# Redesigning a minibinder for a DUF3630 family protein

The surface covered by this minibinder centred on an exposed β-strand edge of a DUF3630 family protein from Gammaproteobacteria. The strand ran into a loop carrying hydrophobic and acidic side chains. The end of a helix and another stretch of loop and strand completed the site.

Target sequence: METVKMLDLGFSTADAEYPEIYQEEGDLRAEFKDWQEKTVKLYFADHVACKWQMVFDLLEGERDDSCYEICSSLWLKQHVHSEAIDSGEGYKHFRLNFNELGQLDVIALNIVVRT

Starting binder, 89 residues: HGKKKYNIEAFLDVAKNGREYYNLIIYKIKESGKTYEAAEFNSYDAKIMVFFGKNALKILPDMTKADYLELVEKLRNLLSEEDFEEFLN

Folding the sequences together gives this model.
């Protein structure tokens, strides 16, 4: 059963603008302006997959303006089954909710914040 | 040409609220022949789909010419002529 663990990394996606997304040398960079017009730059280390959904359902306890690690992620398990990653390699499923704009999901080793 | 590294699916589906929405799913083909989902995008808004279709090129810079031609063909069949022209520009 998938559960959510709130990220507390010093940034907020609540009322943020659409993110720009790029690969940079194996990492995924996401860049957006938060509700105070402050530029947030996120780096998802050694990213394996990403998705952006405007049509999605929230998990129990998940808010549409918050950011999470998805624990026991089915999407992550699918990537283990397909041998895109090994279960012991430390990959995680990160999720960033941008209110009604959409939801960003990334499989990566970790997330680094730069502001 | 270049060897294909991706399989691409693009289609319309219907959400719970009855609205049609756009889907673009890109699978990476491993050397073993096994595939995994490398990128997925969905949106009610064709303009947002164009935006994230272009982001797929930025997210997956190792796409070959054959992969790009498949992406172009799938988006041509999915999008209106106006939105497809925007994707190309």
């Amino acid at each position: 059963m998938e559960t959510v663990k709130m990220l507390d990394l010093g940034f907020s996606t609540a009322d943020a603008e659409y993110p720009e997304i790029y690969q940079e040398e194996g990492d995924l960079r996401a860049e957006f302006k938060d509700w105070q017009e402050k530029t947030v730059k996120l780096y998802f280390a050694d990213h394996v997959a990403c998705k952006w959904q405007m049509v999605f359902d929230l998990l129990e306890g998940e808010r549409d303006d918050s950011c999470y690690e998805i624990c026991s992620s089915l999407w992550l398990k699918q990537h283990v089954h397909s041998e895109a990653i090994d279960s012991g390699e430390g990959y995680k499923h990160f999720r960033l909710n941008f209110n009604e704009l959409g939801q960003l999901d990334v499989i990566a080793l970790n997330i680094v914040v730069r502001t | 040409h270049g060897k294909k590294k991706y399989n691409i699916e693009a289609f319309l589906d219907v959400a719970k609220n009855g609205r049609e929405y756009y889907n673009l799913i890109i699978y990476k083909i491993k050397e073993s022949g096994k595939t995994y989902e490398a990128a997925e995008f969905n949106s009610y808004d064709a303009k947002i789909m164009v935006f994230f279709g272009k982001n797929a090129l930025k997210i997956l810079p190792d796409m070959t010419k054959a992969d790009y031609l498949e992406l172009v063909e799938k988006l041509r069949n999915l999008l209106s002529e106006e939105d497809f022209e925007e994707f190309l520009n």

The binder's third strand paired with the target's backbone at Cys50, Trp52 and Met54, while its first helix lay against the target's Tyr18, Gln23 and Trp52. Each design below added replacements to the best design so far, called the template. All structures and effects on binding were computed, and none was tested in the laboratory.

## Design 1: S43L and M63F

Combining S43L in the third strand with M63F in a loop greatly improved predicted binding. Both serine and leucine at position 43 rested against the target's Met54, but leucine offers methionine more nonpolar surface. Position 63 had no consistent target contact before or after. Elsewhere, binder Glu37 gained a hydrogen bond to target Trp75, and binder Lys58 a salt bridge to target Glu20. The pair shared the credit, and this design became the template.

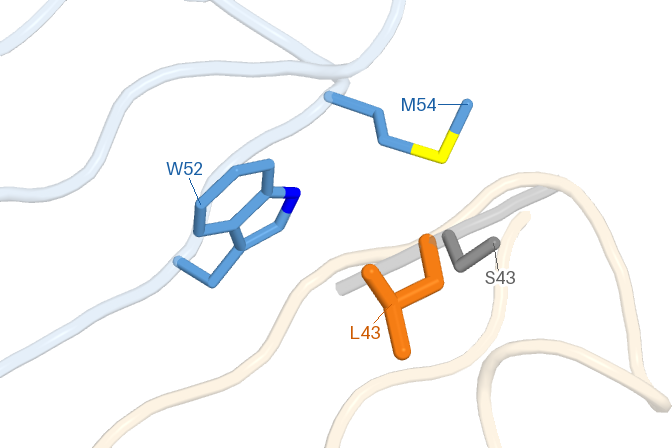
S43L beside target Trp52 and Met54, with the old side chain in gray, the new one in orange and target residues in blue. These views use one predicted model apiece and draw its polar contacts as dashes; some don't hold up in repeat predictions, and the text doesn't count them.

## Design 2: K16E and K58R

The loop replacement K16E, with K58R in the first helix, was predicted to weaken binding sharply. Binder Lys16 had formed a salt bridge with target Asp57, and glutamate put a negative charge beside that same acid. Arg58 kept lysine's contacts, including the bridge to target Glu20, so repulsion at position 16 was the likelier cause. Neither replacement was kept.

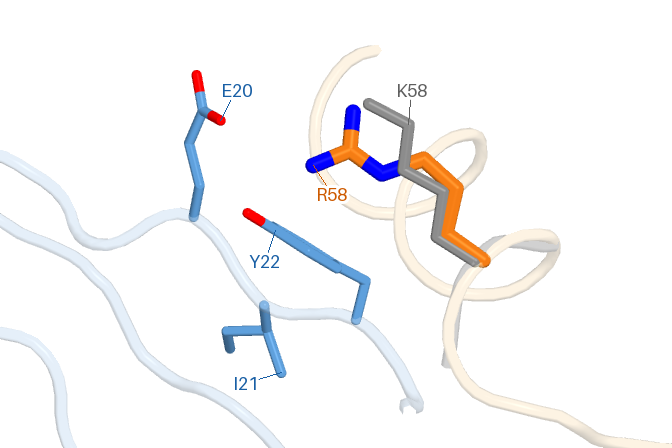
K58R near target Glu20, Ile21 and Tyr22.

## Design 3: F51Y and L71F

F51Y in the first helix and L71F in the second were together expected to enhance affinity. Binder Phe51 had only grazed target Pro19. Tyrosine lay against the target's Tyr18 and Pro19 and hydrogen-bonded to the backbone of Pro19 and Glu20, suggesting that its hydroxyl anchored the ring. Position 71 stayed out of regular contact with the target, though an effect through the fold was possible. This design became the template, carrying S43L and M63F along.

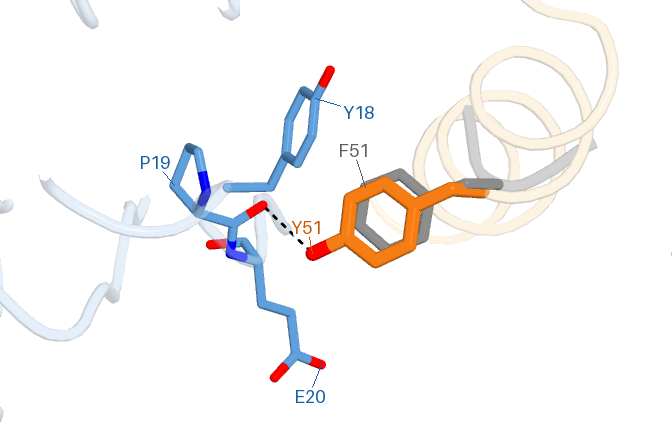
F51Y beside target Tyr18, Pro19 and Glu20.

## Design 4: Y51T and K58Q

With Y51T and K58Q in its first helix, the binder was far less likely to bind, by the model. Threonine lost all of Tyr51's contacts, probably because its hydroxyl sits on too short a side chain. Neutral Gln58 kept the backbone hydrogen bond with target Gln23 but gave up the salt bridge to Glu20. Either loss could have mattered, and the template stood.

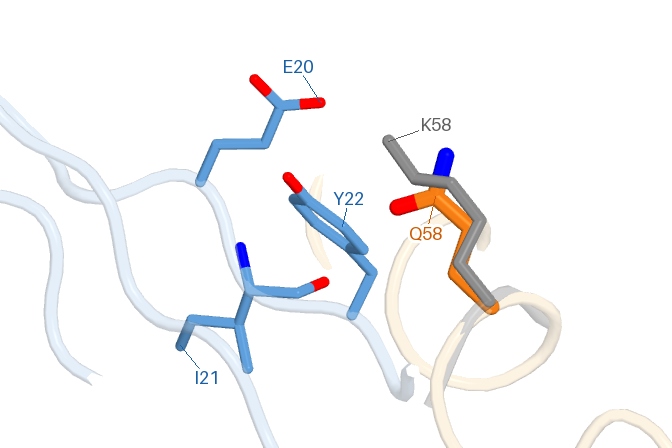
K58Q near target Glu20, Ile21 and Tyr22.

## Design 5: A38L and F52D

Predicted binding fell steeply with A38L in the third strand and F52D in the first helix. In the template, Ala38 paired with the backbone of target Cys50, and Phe52 nestled against target Tyr18 and Trp52. The variant could not be placed reliably, so its contacts were unknown. Burying a charge among aromatic rings or crowding the paired strands could explain the result. Both replacements were dropped.

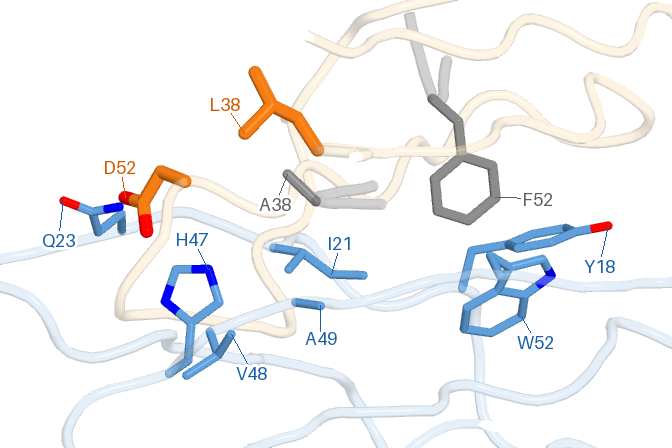
A38L and F52D laid onto the template's pose, near target Tyr18, Val48, Ala49 and Trp52.

## Design 6: Y36W and E37I

The third-strand neighbours Y36W and E37I were expected to reduce affinity greatly and were not retained. Binder Tyr36 had leaned on target His79 and Ala84, while Glu37 hydrogen-bonded to target Trp75. Tryptophan is bulkier than tyrosine, and isoleucine's side chain cannot form that bond. With no dependable model of the complex, these remained only possible causes.

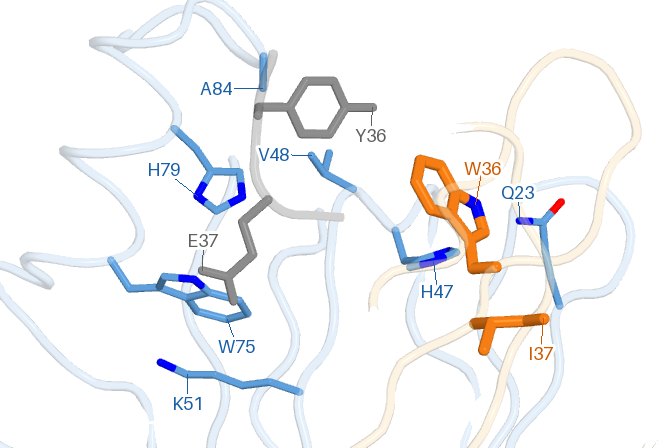
Y36W and E37I superimposed on the template's pose, near target Trp75, His79 and Ala84.

## Design 7: N55Q and A66E

N55Q in the first helix and A66E in the second left predicted binding essentially unchanged. The longer amide of Gln55 preserved asparagine's hydrogen bond to the backbone of target Ile21 and also touched Glu20, while binder Tyr51 lost contact with target Tyr18. Neither residue at position 66 engaged the target steadily. The template stayed in place.

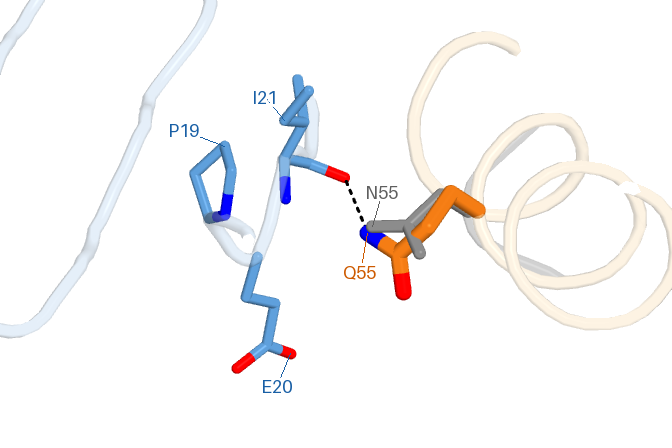
N55Q beside target Pro19, Glu20 and Ile21.

## Design 8: Y44F and N55Q

Pairing the loop replacement Y44F with N55Q made little difference to expected affinity, and neither was adopted. Phe44 covered the target's Met54 and Val55 as tyrosine had, and Gln55 behaved as in design 7. This suggested that the ring at position 44 did the packing and its hydroxyl was dispensable.

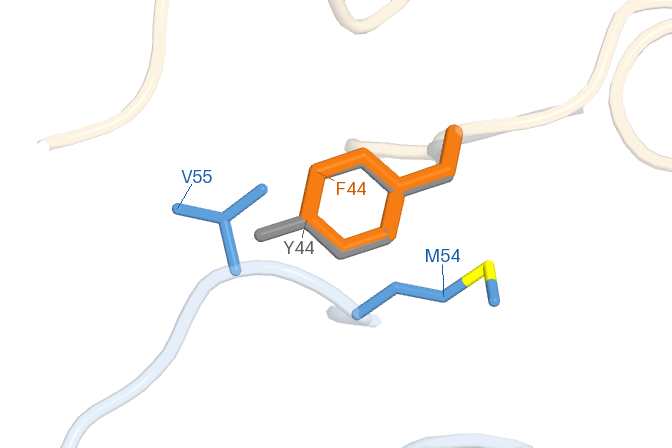
Y44F beside target Met54 and Val55.

## Design 9: Y36F and E40M

By the model, Y36F and E40M in the third strand made binding much less likely. Phenylalanine removed the hydroxyl from the ring that had met target His79 and Ala84. Binder Glu40 had bonded to target Cys50 and Trp52 through its backbone, which methionine could in principle also do. No trustworthy bound arrangement emerged, and the old contacts did not explain the loss. The pair was discarded.

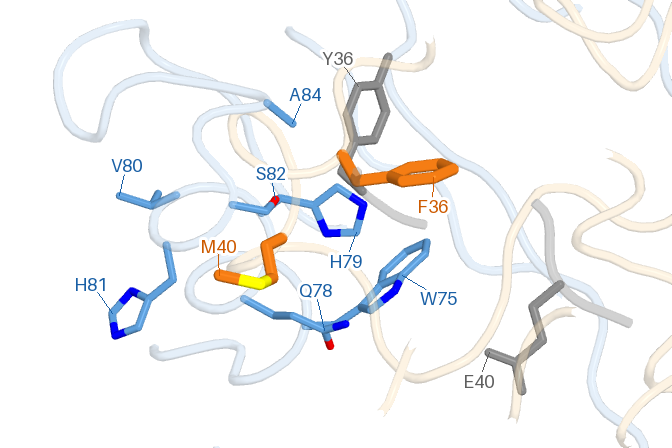
Y36F and E40M laid onto the template's pose, with target Trp75, His79 and Ala84 among the residues shown.

## Design 10: K16R and E37T

Predicted binding held steady with K16R in a loop and E37T in the third strand. Arg16 maintained the salt bridge to target Asp57, consistent with a preference for positive charge there. Thr37 lost glutamate's contacts with target Trp75 but kept its backbone hydrogen bond to His79, so the Trp75 contacts appeared optional. The template was not replaced.

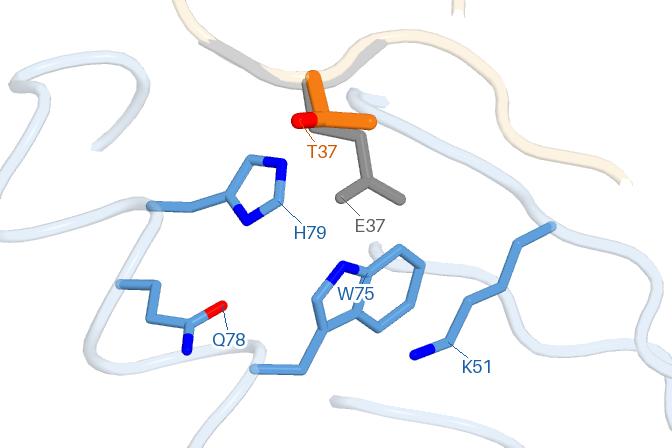
E37T near target Lys51, Trp75, Gln78 and His79.

## Design 11: Y36W and A39M

Y36W and A39M, both in the third strand, strongly reduced predicted binding and were set aside. Trp36 still lay against target His79 and Ala84, and Met39 made fuller contact with target Cys50 than alanine had. However, binder Lys30 and Asn42 lost hydrogen bonds to the backbone of target Ser82 and Met54, respectively. The added bulk may have disturbed the surrounding fit.

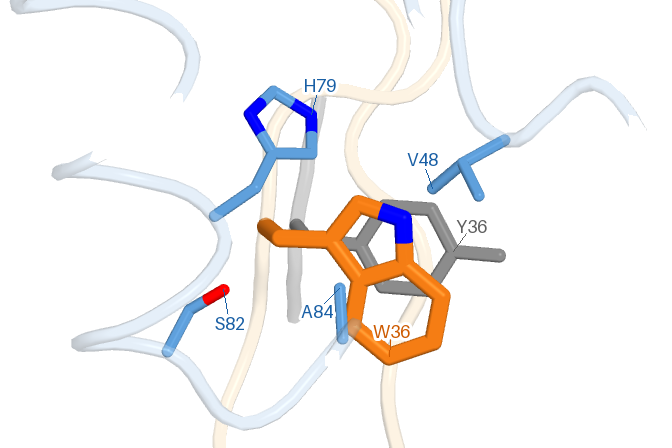
Y36W among target Val48, His79, Ser82 and Ala84.

## Design 12: A15I and Y44W

A large drop in expected affinity followed A15I in the first strand and Y44W in a loop. Binder Ala15 had just brushed target Val55, which Tyr44 also covered along with Met54. Enlarging both side chains may have overcrowded that spot, but the variant's placement was too uncertain to tell. Neither went forward.

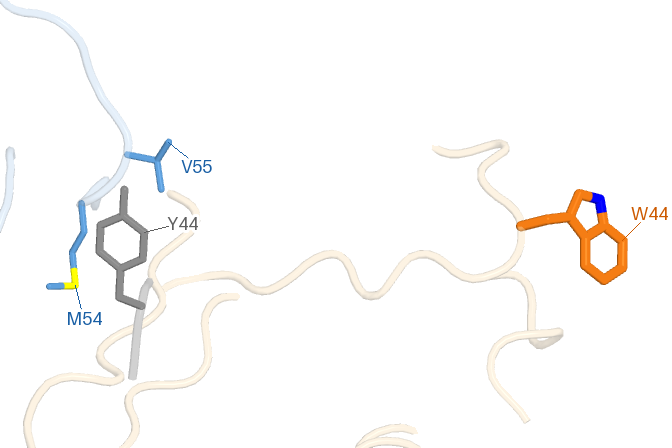
Y44W overlaid on the template's pose beside target Met54 and Val55.

## Design 13: K30L and N55A

With K30L in the second strand and N55A in the first helix, the design was modelled as about equally likely to bind. Leu30 surrendered lysine's salt bridge to target Glu83 and its hydrogen bonds to the backbone of Ser82 and Glu83. Ala55 lost the bond to target Ile21. These polar contacts may have been worth little in competition with water, or new contacts, such as binder Tyr36 against target Val48, compensated. The template was retained.

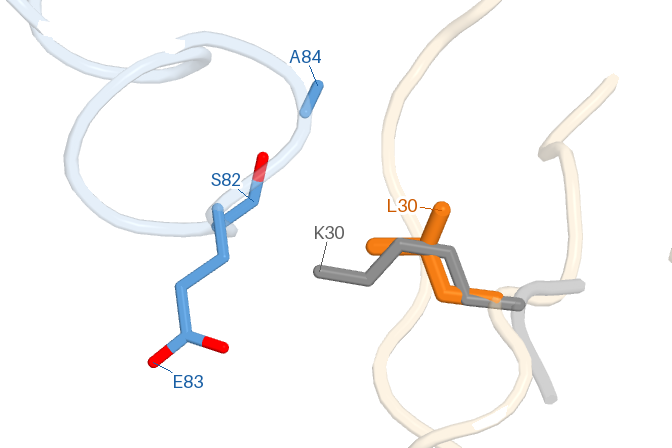
K30L near target Ser82, Glu83 and Ala84.

## Design 14: A38V and Y44V

A38V in the third strand and Y44V in the following loop were predicted to weaken binding severely. Val38 kept the backbone pairing with target Cys50. Val44 still reached target Met54 but no longer Val55, and binder Ile48 and Tyr51 both lost contact with target Tyr18. The missing ring, the branched side chain at 38, or both could have been responsible. The pair was rejected.

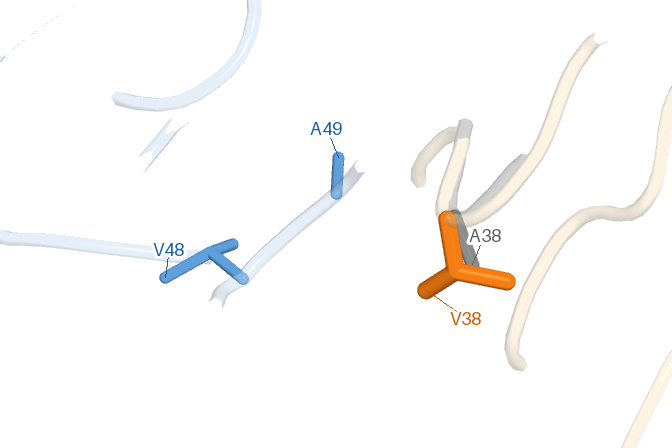
A38V beside target Val48 and Ala49.

## Design 15: Y36T and A38L

The third-strand replacements Y36T and A38L left predicted binding greatly reduced and were not carried forward. Thr36 touched target Ala84 but lost tyrosine's contact with His79. Leu38 preserved the backbone pairing, yet binder Ile59 lost its contacts with target Gln23 and Cys50. As with valine, extra bulk at 38 might have shifted the first helix, though its effect was not isolated.

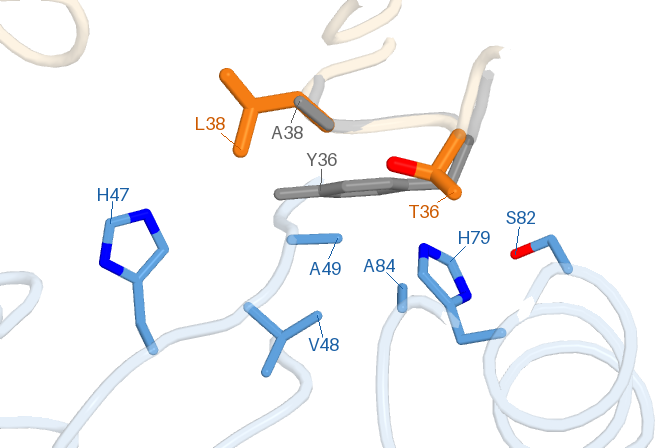
Y36T and A38L near target Val48, Ala49, His79 and Ala84.

## Design 16: T35E and L69K

Expected affinity stayed about level after T35E in the third strand and L69K in the second helix. Position 35 only skimmed target Ser82 with either side chain, and position 69 had no lasting target contact. The new charges seemed too peripheral to matter, and the template remained.

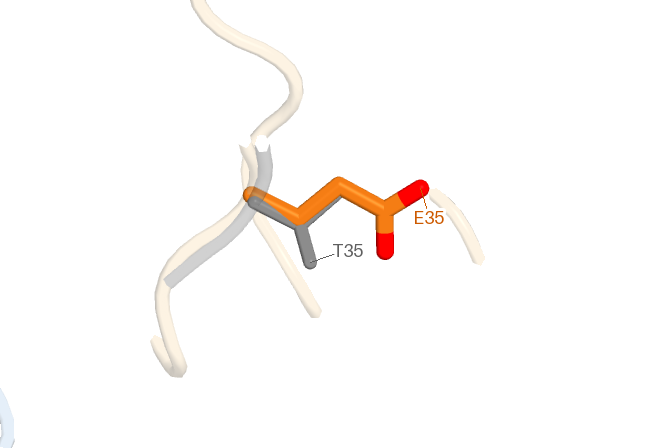
T35E, with no target residue close enough to be drawn.

## Design 17: L43S and Y44F

L43S at the end of the third strand, together with neighbouring Y44F, reduced predicted binding, so neither was kept. Ser43 still touched target Met54, and Phe44 still covered Met54 and Val55. Elsewhere, binder Tyr51 parted from target Tyr18, and binder Ile59 lost its hydrogen bond to target Gln23. Because Y44F had been tolerated in design 8, losing leucine's nonpolar surface was the more plausible cause.

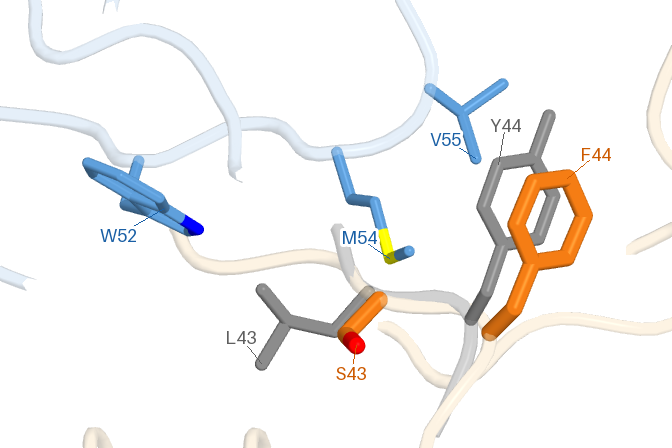
L43S and Y44F beside target Trp52, Met54 and Val55.

## Design 18: A46P and N55A

A46P and N55A in the first helix had no appreciable effect on predicted binding and were not adopted. Position 46 made no regular target contact either way, and proline is often tolerated near the start of a helix. Ala55 again gave up the hydrogen bond to target Ile21, reinforcing the inference that it contributed little.

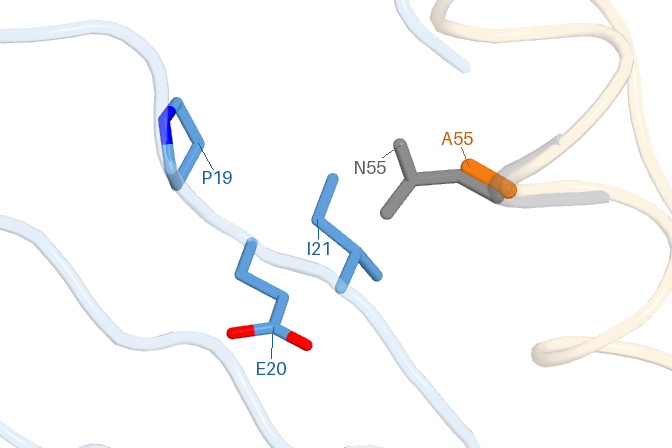
N55A near target Pro19, Glu20 and Ile21.

## The final design

Design 3 was the best overall. It carried S43L, F51Y, M63F and L71F, had a confidently modelled interface, and was predicted to bind far better than the starting binder.

Final sequence: HGKKKYNIEAFLDVAKNGREYYNLIIYKIKESGKTYEAAEFNLYDAKIMVYFGKNALKILPDFTKADYLEFVEKLRNLLSEEDFEEFLN

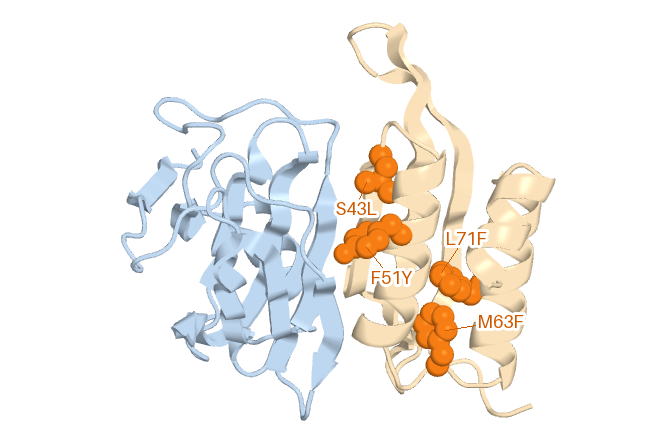
The final complex, with the target in pale blue, the binder in pale orange and side chains that differ from the start as orange spheres.

## What this target wants from a binder

The predictions favored a binder strand paired with the target's backbone from Cys50 to Met54, through binder positions 38, 40 and 42. Beside it, they favored leucine at 43 against target Met54, and tyrosine or phenylalanine at 44 over Met54 and Val55. They also supported keeping binder Tyr36 and the small Ala38: every design altering either fared much worse, although each carried a second replacement.

On the binder's first helix, the preferred combination was Tyr51 reaching the backbone of target Pro19 and Glu20, Phe52 against target Tyr18 and Trp52, and a positive residue at 58 near target Glu20. Lysine or arginine at binder position 16 suited target Asp57. Binder positions 30, 35, 37 and 55 each accepted at least one alternative.

The changes to avoid, all seen in paired replacements that weakened predicted binding, were acids at binder positions 16 or 52, a short side chain at 51, valine or tryptophan at 44, methionine at 40, and extra bulk at 36, 38 or 39.